# Reshaping a nanobody against a penicillinase repressor

Our target was the penicillinase repressor from Halobacteria.

Target sequence: MTMRDQIWNAALEQLVAKGKFKAAEVMDELDLSERQRQTVRRTLRQLEEQGWLSRESKQSGIWRLGKKGRMLLNVSEDTIDESRE

Starting nanobody, numbered sequentially along the chain: QVQLQESGGGLVQAGGSLRLSCAASGSTFIILYTGWYRQAPGKEREFVAGINYNGGTNYADSVKGRFTISRDNDTVYLQMNSLKPEDTAVYYCAALVPAFSSPLGLTTYWGQGTQVTVSS

Predicted structure:
Amino acid sequence: MTMRDQIWNAALEQLVAKGKFKAAEVMDELDLSERQRQTVRRTLRQLEEQGWLSRESKQSGIWRLGKKGRMLLNVSEDTIDESRE
Amino acid sequence: QVQLQESGGGLVQAGGSLRLSCAASGSTFIILYTGWYRQAPGKEREFVAGINYNGGTNYADSVKGRFTISRDNDTVYLQMNSLKPEDTAVYYCAALVPAFSSPLGLTTYWGQGTQVTVSS
Repeated sequence: MTMRDQIWNAALEQLVAKGKFKAAEVMDELDLSERQRQTVRRTLRQLEEQGWLSRESKQSGIWRLGKKGRMLLNVSEDTIDESRE
Repeated sequence: QVQLQESGGGLVQAGGSLRLSCAASGSTFIILYTGWYRQAPGKEREFVAGINYNGGTNYADSVKGRFTISRDNDTVYLQMNSLKPEDTAVYYCAALVPAFSSPLGLTTYWGQGTQVTVSS
């Protein structure tokens, strides 16, 4: 399990519980230190570029589900079949 | 790596009941959706029941009113009442979890299945 998988999982946990998160909350949940902050920020930006996360602006510290992520949380029996690859 | 283990299958007479369990173990990933599927010999696998991360449930029309899906921590249950010979199949559980490298941001883990046989 990679650190990026852990970051994505922690982000989803925060999103399903609260609908939003800050990078610091993901770092706290994963017990990460400041030296790993750039990896966390890079991973969140990659998820944003892919449509999983969004922010109101690039200056915002508050992350939410992006368009693709909101579609994901409407998962169903058909979603399971499509994700098997 | 999540591993799923089904249990609770067996032989039961028509009209009877069985309770299937799907226990998840391994990594501490959030499970966004758990579904039960079944496959009878010579047939395509079909959806039976599912439960999402916030507790919402859905059912195939053929089992509505007879089957109930529920979750307790890392274990998902399927209570099957008023069983019919047509319910005879191998029952599988499947779980959707986050996967950063997956094109969908998710991947599916499957159990190995448990046989349910309903005799008349």

Every structure and every change in binding that follows was predicted by computation, not measured.

## Round 1: T28N

We began in the binder's first recognition loop, CDR1, with T28N. In this variant, the predicted interaction with the target was preserved. Thr28 had only grazed the target's Asn9 and Glu13, and asparagine, another small polar residue, grazed Met1 and Asn9. We kept the starting design.

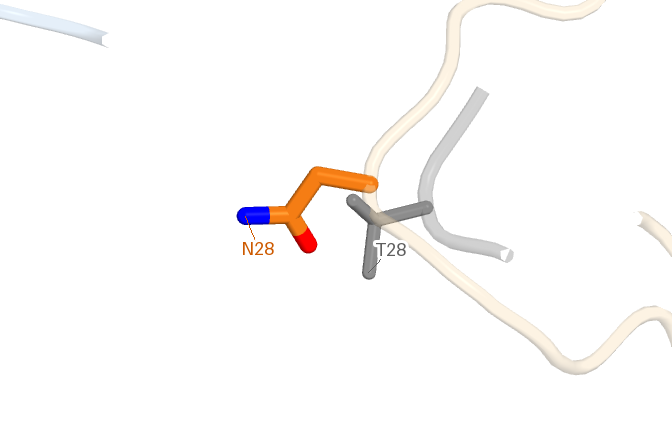
T28N, with the old side chain in gray and the new one in orange; target residues, blue in close-ups, are too distant to appear here. Throughout, dashed lines are the polar contacts of just the one model drawn; a bond that most other predictions lack is treated as absent in the text.

## Round 2: F29Y

Next door came F29Y. In terms of predicted binding, it was neither a gain nor a loss. The binder's Phe29 had rested against the target's Met1, Asp5 and Asn9. Tyrosine kept Met1 and hydrogen-bonded to Asp5 but gave up Asn9, while the binder's Leu96 left the target's Ile80. Perhaps the hydrogen bond offset the lost packing. Phenylalanine stayed.

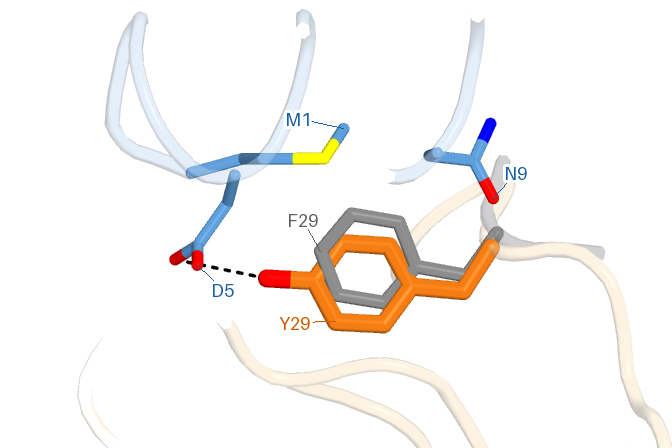
F29Y beside the target's Met1, Asp5 and Asn9.

## Round 3: T28L

In the T28L variant, the modelled bond with the target was about as strong as in the starting design. Where the binder's threonine had brushed the target's Asn9 and Glu13, leucine brushed only Asn9. The larger hydrophobic side chain apparently found nothing to bury itself against, and it was not retained.

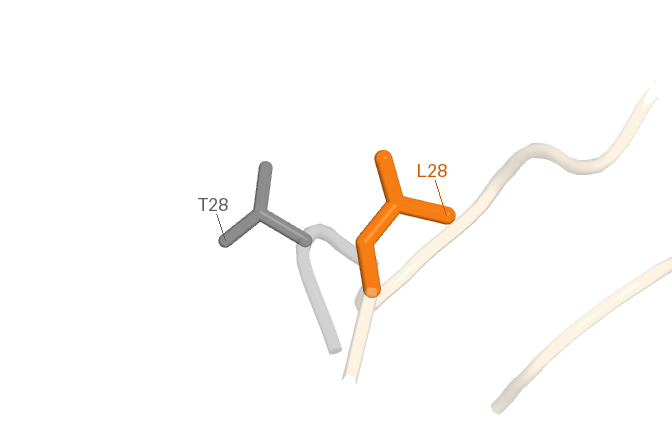
T28L, with no target residue near enough to be drawn.

## Round 4: Y33H

Further along CDR1 came Y33H, and here the predicted interaction with the target was greatly strengthened. Tyr33 had lain across the target's Val75, Ser76, Glu77 and Ile80, and the smaller histidine kept Ile80. The binder's Tyr37 also lost its hydrogen bond to the target's Glu77 backbone, and its Ala94 came away from Ile80.

So where was the gain? The binder's Leu32 now met the target's Leu73, its Leu104 made a backbone hydrogen bond to the target's Trp52, and its Leu106 moved from the target's Leu72 to Trp52. One reading is that the smaller ring let the loops settle more comfortably. This became the best design so far.

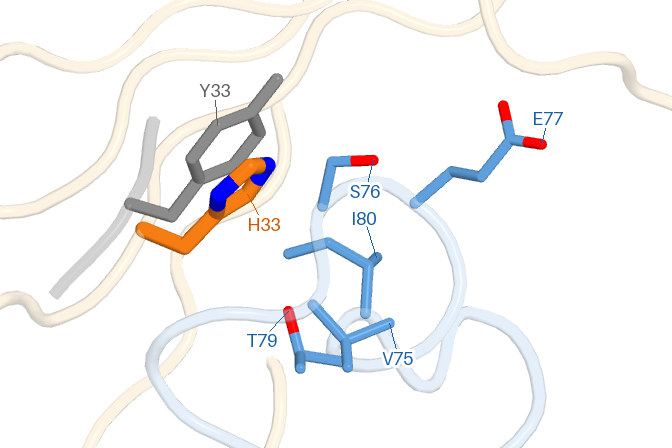
Y33H with the target's Val75, Ser76, Glu77, Thr79 and Ile80.

## Round 5: F100G

We moved to the third loop, CDR3, with F100G. For predicted binding, this was a large step backward. The binder's Phe100 had nestled among the target's helical residues Arg4, Asp5, Thr43, Gln46 and Leu47, its backbone hydrogen-bonded to Asp5. With glycine, the nanobody could not be placed reliably. Removing the ring probably took away an anchor and loosened the loop, and Phe100 stayed.

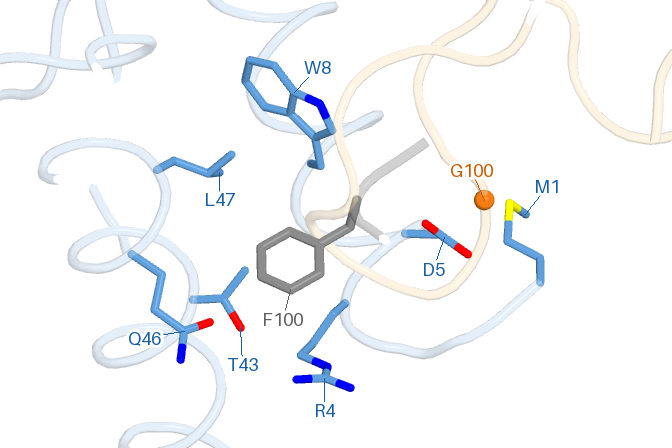
F100G laid onto the earlier design's pose, with target residues including Arg4, Asp5, Thr43, Gln46 and Leu47.

## Round 6: S27T, T28K and G56D

These replacements came together: S27T and T28K in CDR1, and G56D in CDR2. The computed bond with the target was stronger than in the best design so far. Thr27 leaned on the target's Met1, where serine had made no lasting contact. Lys28 grazed the target's Asn9 but no longer Glu13, and binder position 56 had no steady partner before or after. Threonine's extra methyl group may have helped, but this round could not divide the credit. All three were carried forward.

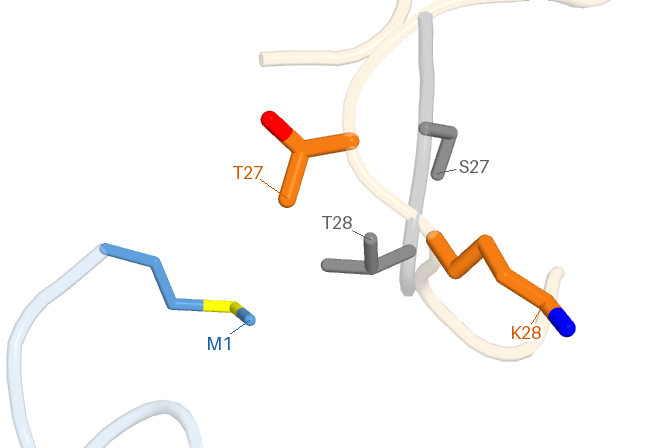
T28K and S27T with the target's Met1.

## Round 7: Y53F

With Y53F, in CDR2, the predicted interaction was essentially unchanged. Tyr53 had touched the target's Val16 and Leu73, whereas phenylalanine, lacking the hydroxyl, touched only Val16. That suggested the ring did most of the useful work at this stage. We continued with tyrosine.

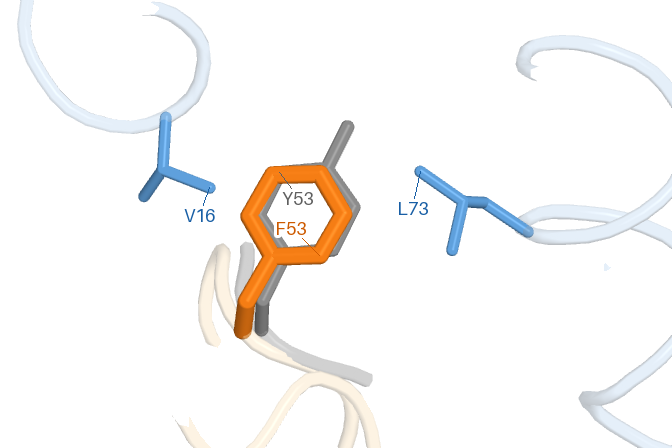
Y53F next to the target's Val16 and Leu73.

## Round 8: A99D

The next replacement was A99D, in CDR3. In terms of modelled binding, it was a step backward. Ala99 had skimmed the target's Asp5 and Trp8, and aspartate put a negative charge near that same Asp5, making repulsion a likely cause. Elsewhere, the binder's Thr27 lost the target's Met1. Its Lys28 gained a backbone hydrogen bond to the target's Asn9 and its Leu104 reached the target's Glu82, but these did not make up the difference. Alanine remained.

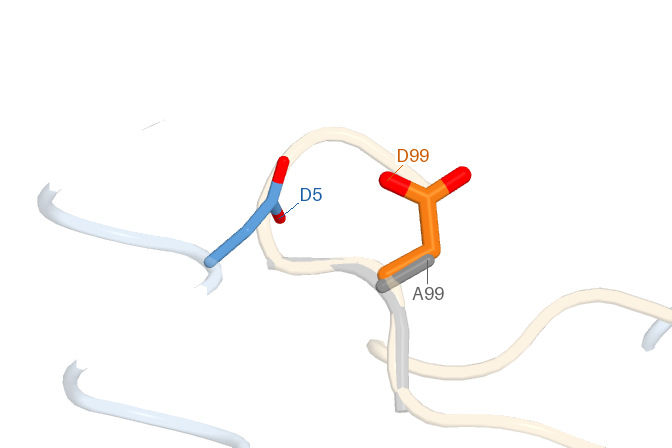
A99D beside the target's Asp5.

## Round 9: T27S, H33Y and L96I

Here two reversions, T27S and H33Y, joined L96I in CDR3. The predicted bond with the target was much weaker than in the best design so far. Ser27 still touched the target's Met1. Where His33 had by now been meeting the target's Val75 and Ile80, tyrosine added Ser76 and Glu77, with a hydrogen bond to the latter's backbone. Ile96 exchanged the target's Val75 for Thr79 and Ile80.

The binder's Lys28 and Trp110 gained contacts too, but its Leu104 lost the backbone hydrogen bond to the target's Trp52. Notice that more contact did not mean a better design. Round 4 made tyrosine the natural suspect, although it was not isolated here. None of the three was kept.

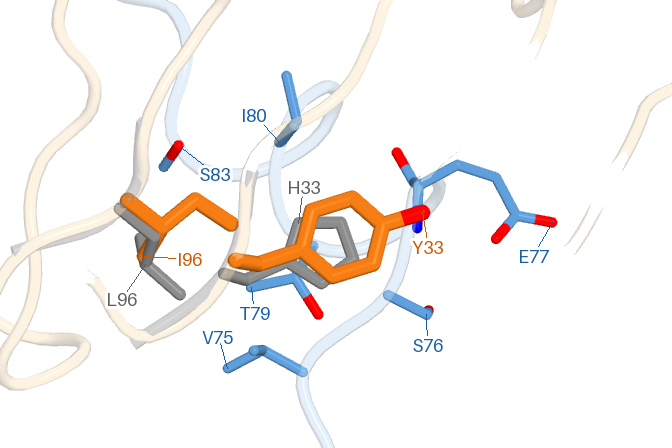
H33Y and L96I with the target's Val75, Ser76, Glu77, Thr79, Ile80 and Ser83.

## Round 10: P98V

In the P98V variant, the computed interaction was severely weakened. Pro98, in CDR3, had sat against the target's Trp8, Asn9 and Leu12, and with valine no trustworthy arrangement of the complex emerged. Valine is also small and hydrophobic, so what went missing may have been proline's ring shape and its restraint on the backbone. Proline stayed.

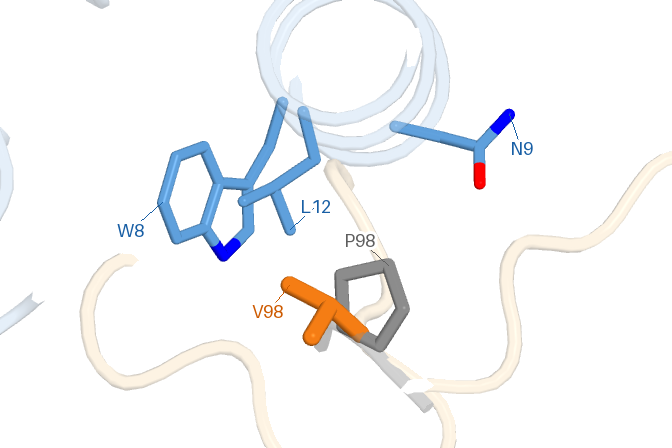
P98V overlaid on the earlier design's pose, with the target's Trp8, Asn9 and Leu12.

## Round 11: L96E

L96E put a charge near the start of CDR3. In terms of predicted binding, it was an improvement over the best design so far. Leu96 had touched the target's Val75, yet glutamate had no stable contact at all.

Around it, the binder's Phe29 gained the target's Gln6, its Tyr53 hydrogen-bonded to the target's Leu73 backbone, and its Leu32 shifted from Leu73 to Leu72. The binder's Thr27 and Ile30 lost their packing against the target's Met1 and Leu12, respectively. A side chain comfortable in water may have allowed this adjustment, though the contacts did not fully explain the gain. Glu96 was carried forward.

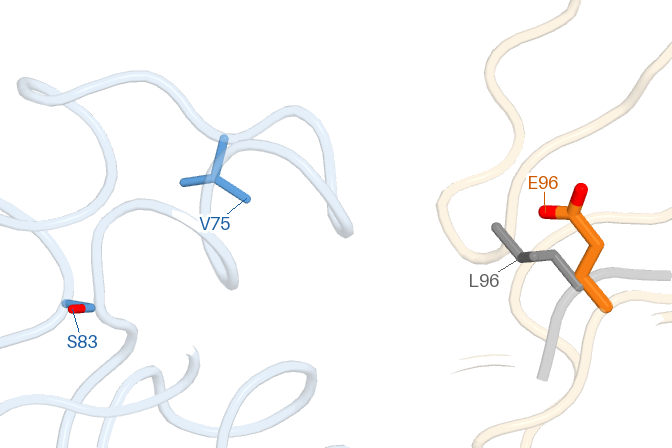
L96E with the target's Val75 and Ser83.

## Round 12: F29Y

F29Y then returned, on the updated design. The modelled bond with the target was weaker than in the best design so far. Tyrosine kept phenylalanine's contacts with the target's Met1, Gln6 and Asn9 but lost Asp5, and the hydrogen bond of round 2 did not appear. That may be why a once neutral replacement now carried a cost. We kept Phe29.

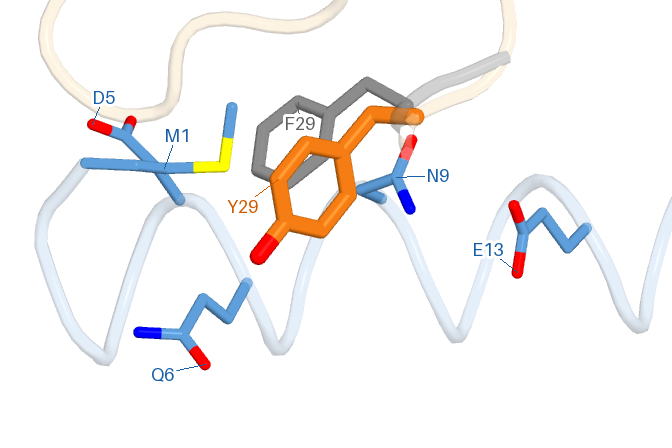
F29Y among the target's Met1, Asp5, Gln6, Asn9 and Glu13.

## Round 13: T27Y

With T27Y, in CDR1, the predicted interaction was preserved. Thr27 had been only grazing the target's Met1, and the larger tyrosine settled against both Met1 and Gln6. However, the binder's Phe29 lost its hold on the target's Asp5 and Gln6. One ring seemed to gain at the other's expense, and threonine remained.

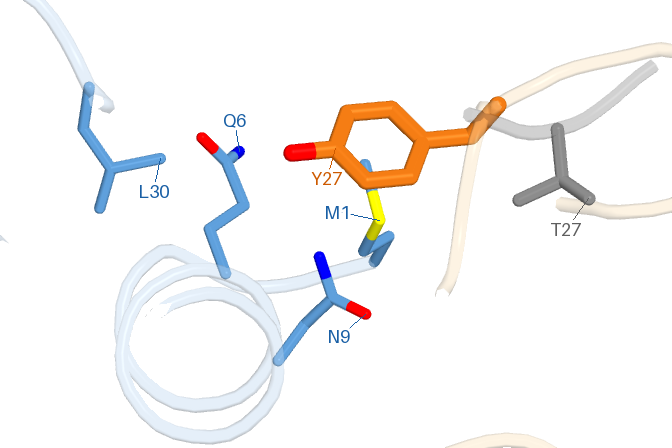
T27Y with the target's Met1, Gln6, Asn9 and Leu30.

## Round 14: F100P

Back in CDR3 came F100P. For computed binding, it was a major setback, and the complex could not be modelled with confidence. Proline has no aromatic ring to reach the target's Thr43, Gln46 and Leu47 as Phe100 did, and no backbone amide hydrogen to offer the target's Asp5. Either loss could have mattered, and the replacement was dropped.

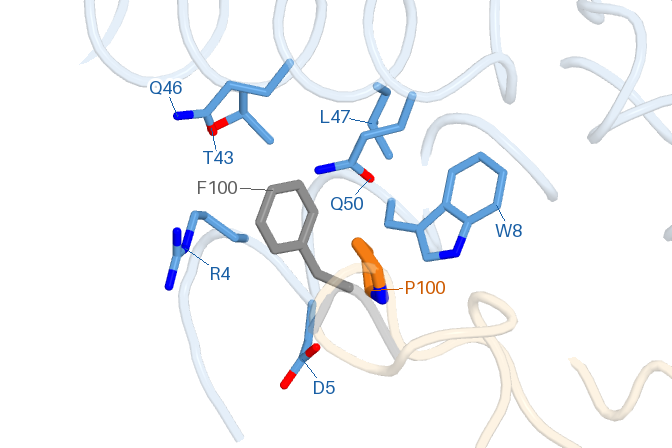
F100P laid onto the earlier design's pose, with the target's Arg4, Asp5, Trp8, Thr43, Gln46, Leu47 and Gln50.

## Round 15: F29Y, L32T and F100S

This round combined F29Y and L32T in CDR1 with F100S in CDR3. The bond with the target was predicted to be far weaker than in the best design so far, and no dependable pose was found. Each replacement made a hydrophobic contact residue more polar: Phe29 by the target's first residues, Leu32 against its Leu72, and Phe100 among its helices. The earlier results at binder position 100 pointed toward serine, but the others may have contributed. All were set aside.

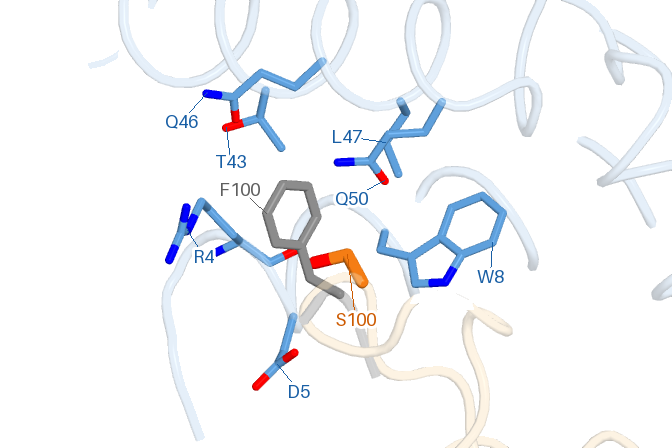
F100S superimposed on the earlier design's pose, with target residues including Arg4, Asp5, Thr43, Gln46 and Leu47.

## Round 16: S101G, G105S and L106F

S101G, G105S and L106F all fell within CDR3. In this variant, the predicted interaction was greatly weakened, and the nanobody's placement was uncertain. Previously, Ser101 had brushed the target's Arg4 and Asp5, Gly105 had made a backbone hydrogen bond to its Trp8, and Leu106 had rested on its Leu72. Moving a glycine changes where a loop can bend, and phenylalanine needs more room than leucine, but we could not separate these possible causes. The loop stayed as it was.

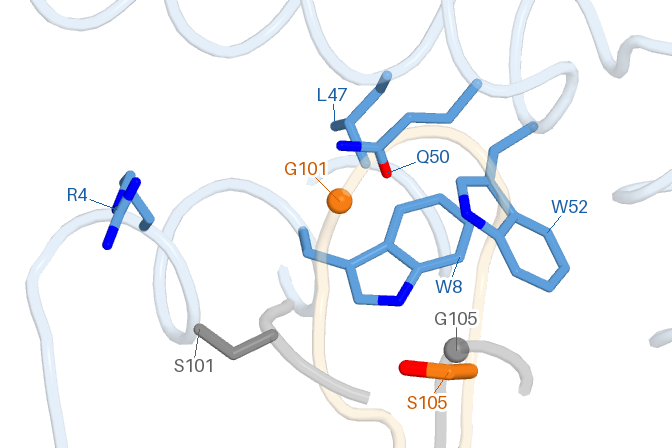
G105S and S101G laid onto the earlier design's pose, with the target's Arg4, Trp8, Leu47, Gln50 and Trp52.

## Round 17: P103V

P103V lay in the same loop. In terms of predicted binding, it was a long step backward. Pro103 had only skimmed the target's Trp52 and Lys68, and valine skimmed Lys68 alone. Further away, the binder's Leu32 and Leu106 both left the target's Leu72, and its Phe29 left the target's Gln6. New contacts with the target's Leu12, Leu73 and Trp52 did not compensate. Proline probably mattered by shaping the loop, and we retained it.

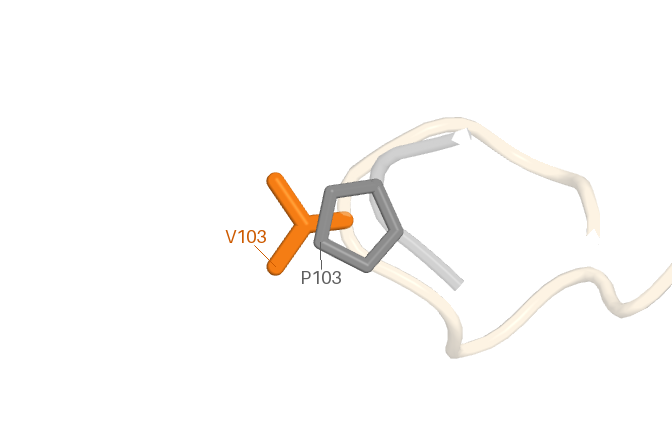
P103V, with no target residue close enough to be shown.

## The best design and what this target wants

The best design overall came from round 11 and carried S27T, T28K, Y33H, G56D and L96E. It was predicted to bind far better than the starting nanobody, with a confidently modelled interface.

Final sequence: QVQLQESGGGLVQAGGSLRLSCAASGTKFIILHTGWYRQAPGKEREFVAGINYNGDTNYADSVKGRFTISRDNDTVYLQMNSLKPEDTAVYYCAAEVPAFSSPLGLTTYWGQGTQVTVSS

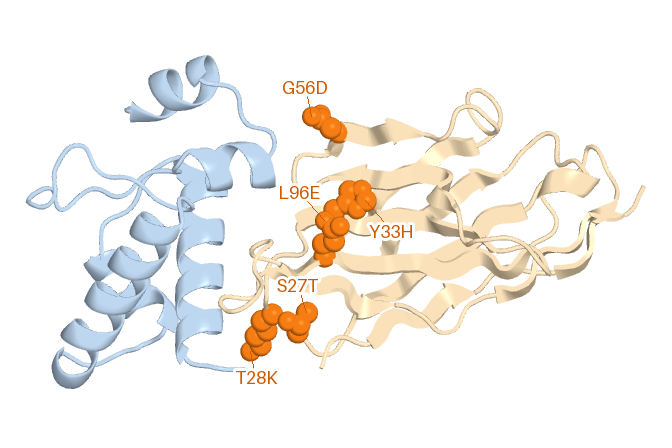
The whole final complex, with the target in pale blue, the binder in pale orange and the side chains that differ from the start as orange spheres.

So what did the predictions favor? Above all, they favored a well-shaped CDR3 with a hydrophobic face. That meant the aromatic Phe100 against the target's Arg4, Asp5, Thr43, Gln46 and Leu47, and Pro98 against its Trp8, Asn9 and Leu12, with the binder's Pro103 apparently supporting the loop. Gly105 and Leu106 met the target's Trp8 and Leu72, though neither was tested alone.

In the other loops, phenylalanine was the safer choice at position 29, facing the target's Met1, Asp5, Gln6 and Asn9. The binder's Ile30, Leu32 and Tyr53 supplied hydrophobic contact around the target's Val16, Leu72 and Leu73, along with hydrogen bonds to its Asn9 and its Leu73 backbone. Histidine was preferred to tyrosine at binder position 33, and glutamate to leucine at 96, although each touched the target less. Positions 27 and 28 tolerated variety.

The predictions argued against removing the aromatic ring at binder position 100, exchanging either CDR3 proline for valine, or placing a negative charge at 99, beside the target's Asp5. Nor did they reward extra contact along the target's stretch from Val75 to Ile80, where they favored a lighter touch.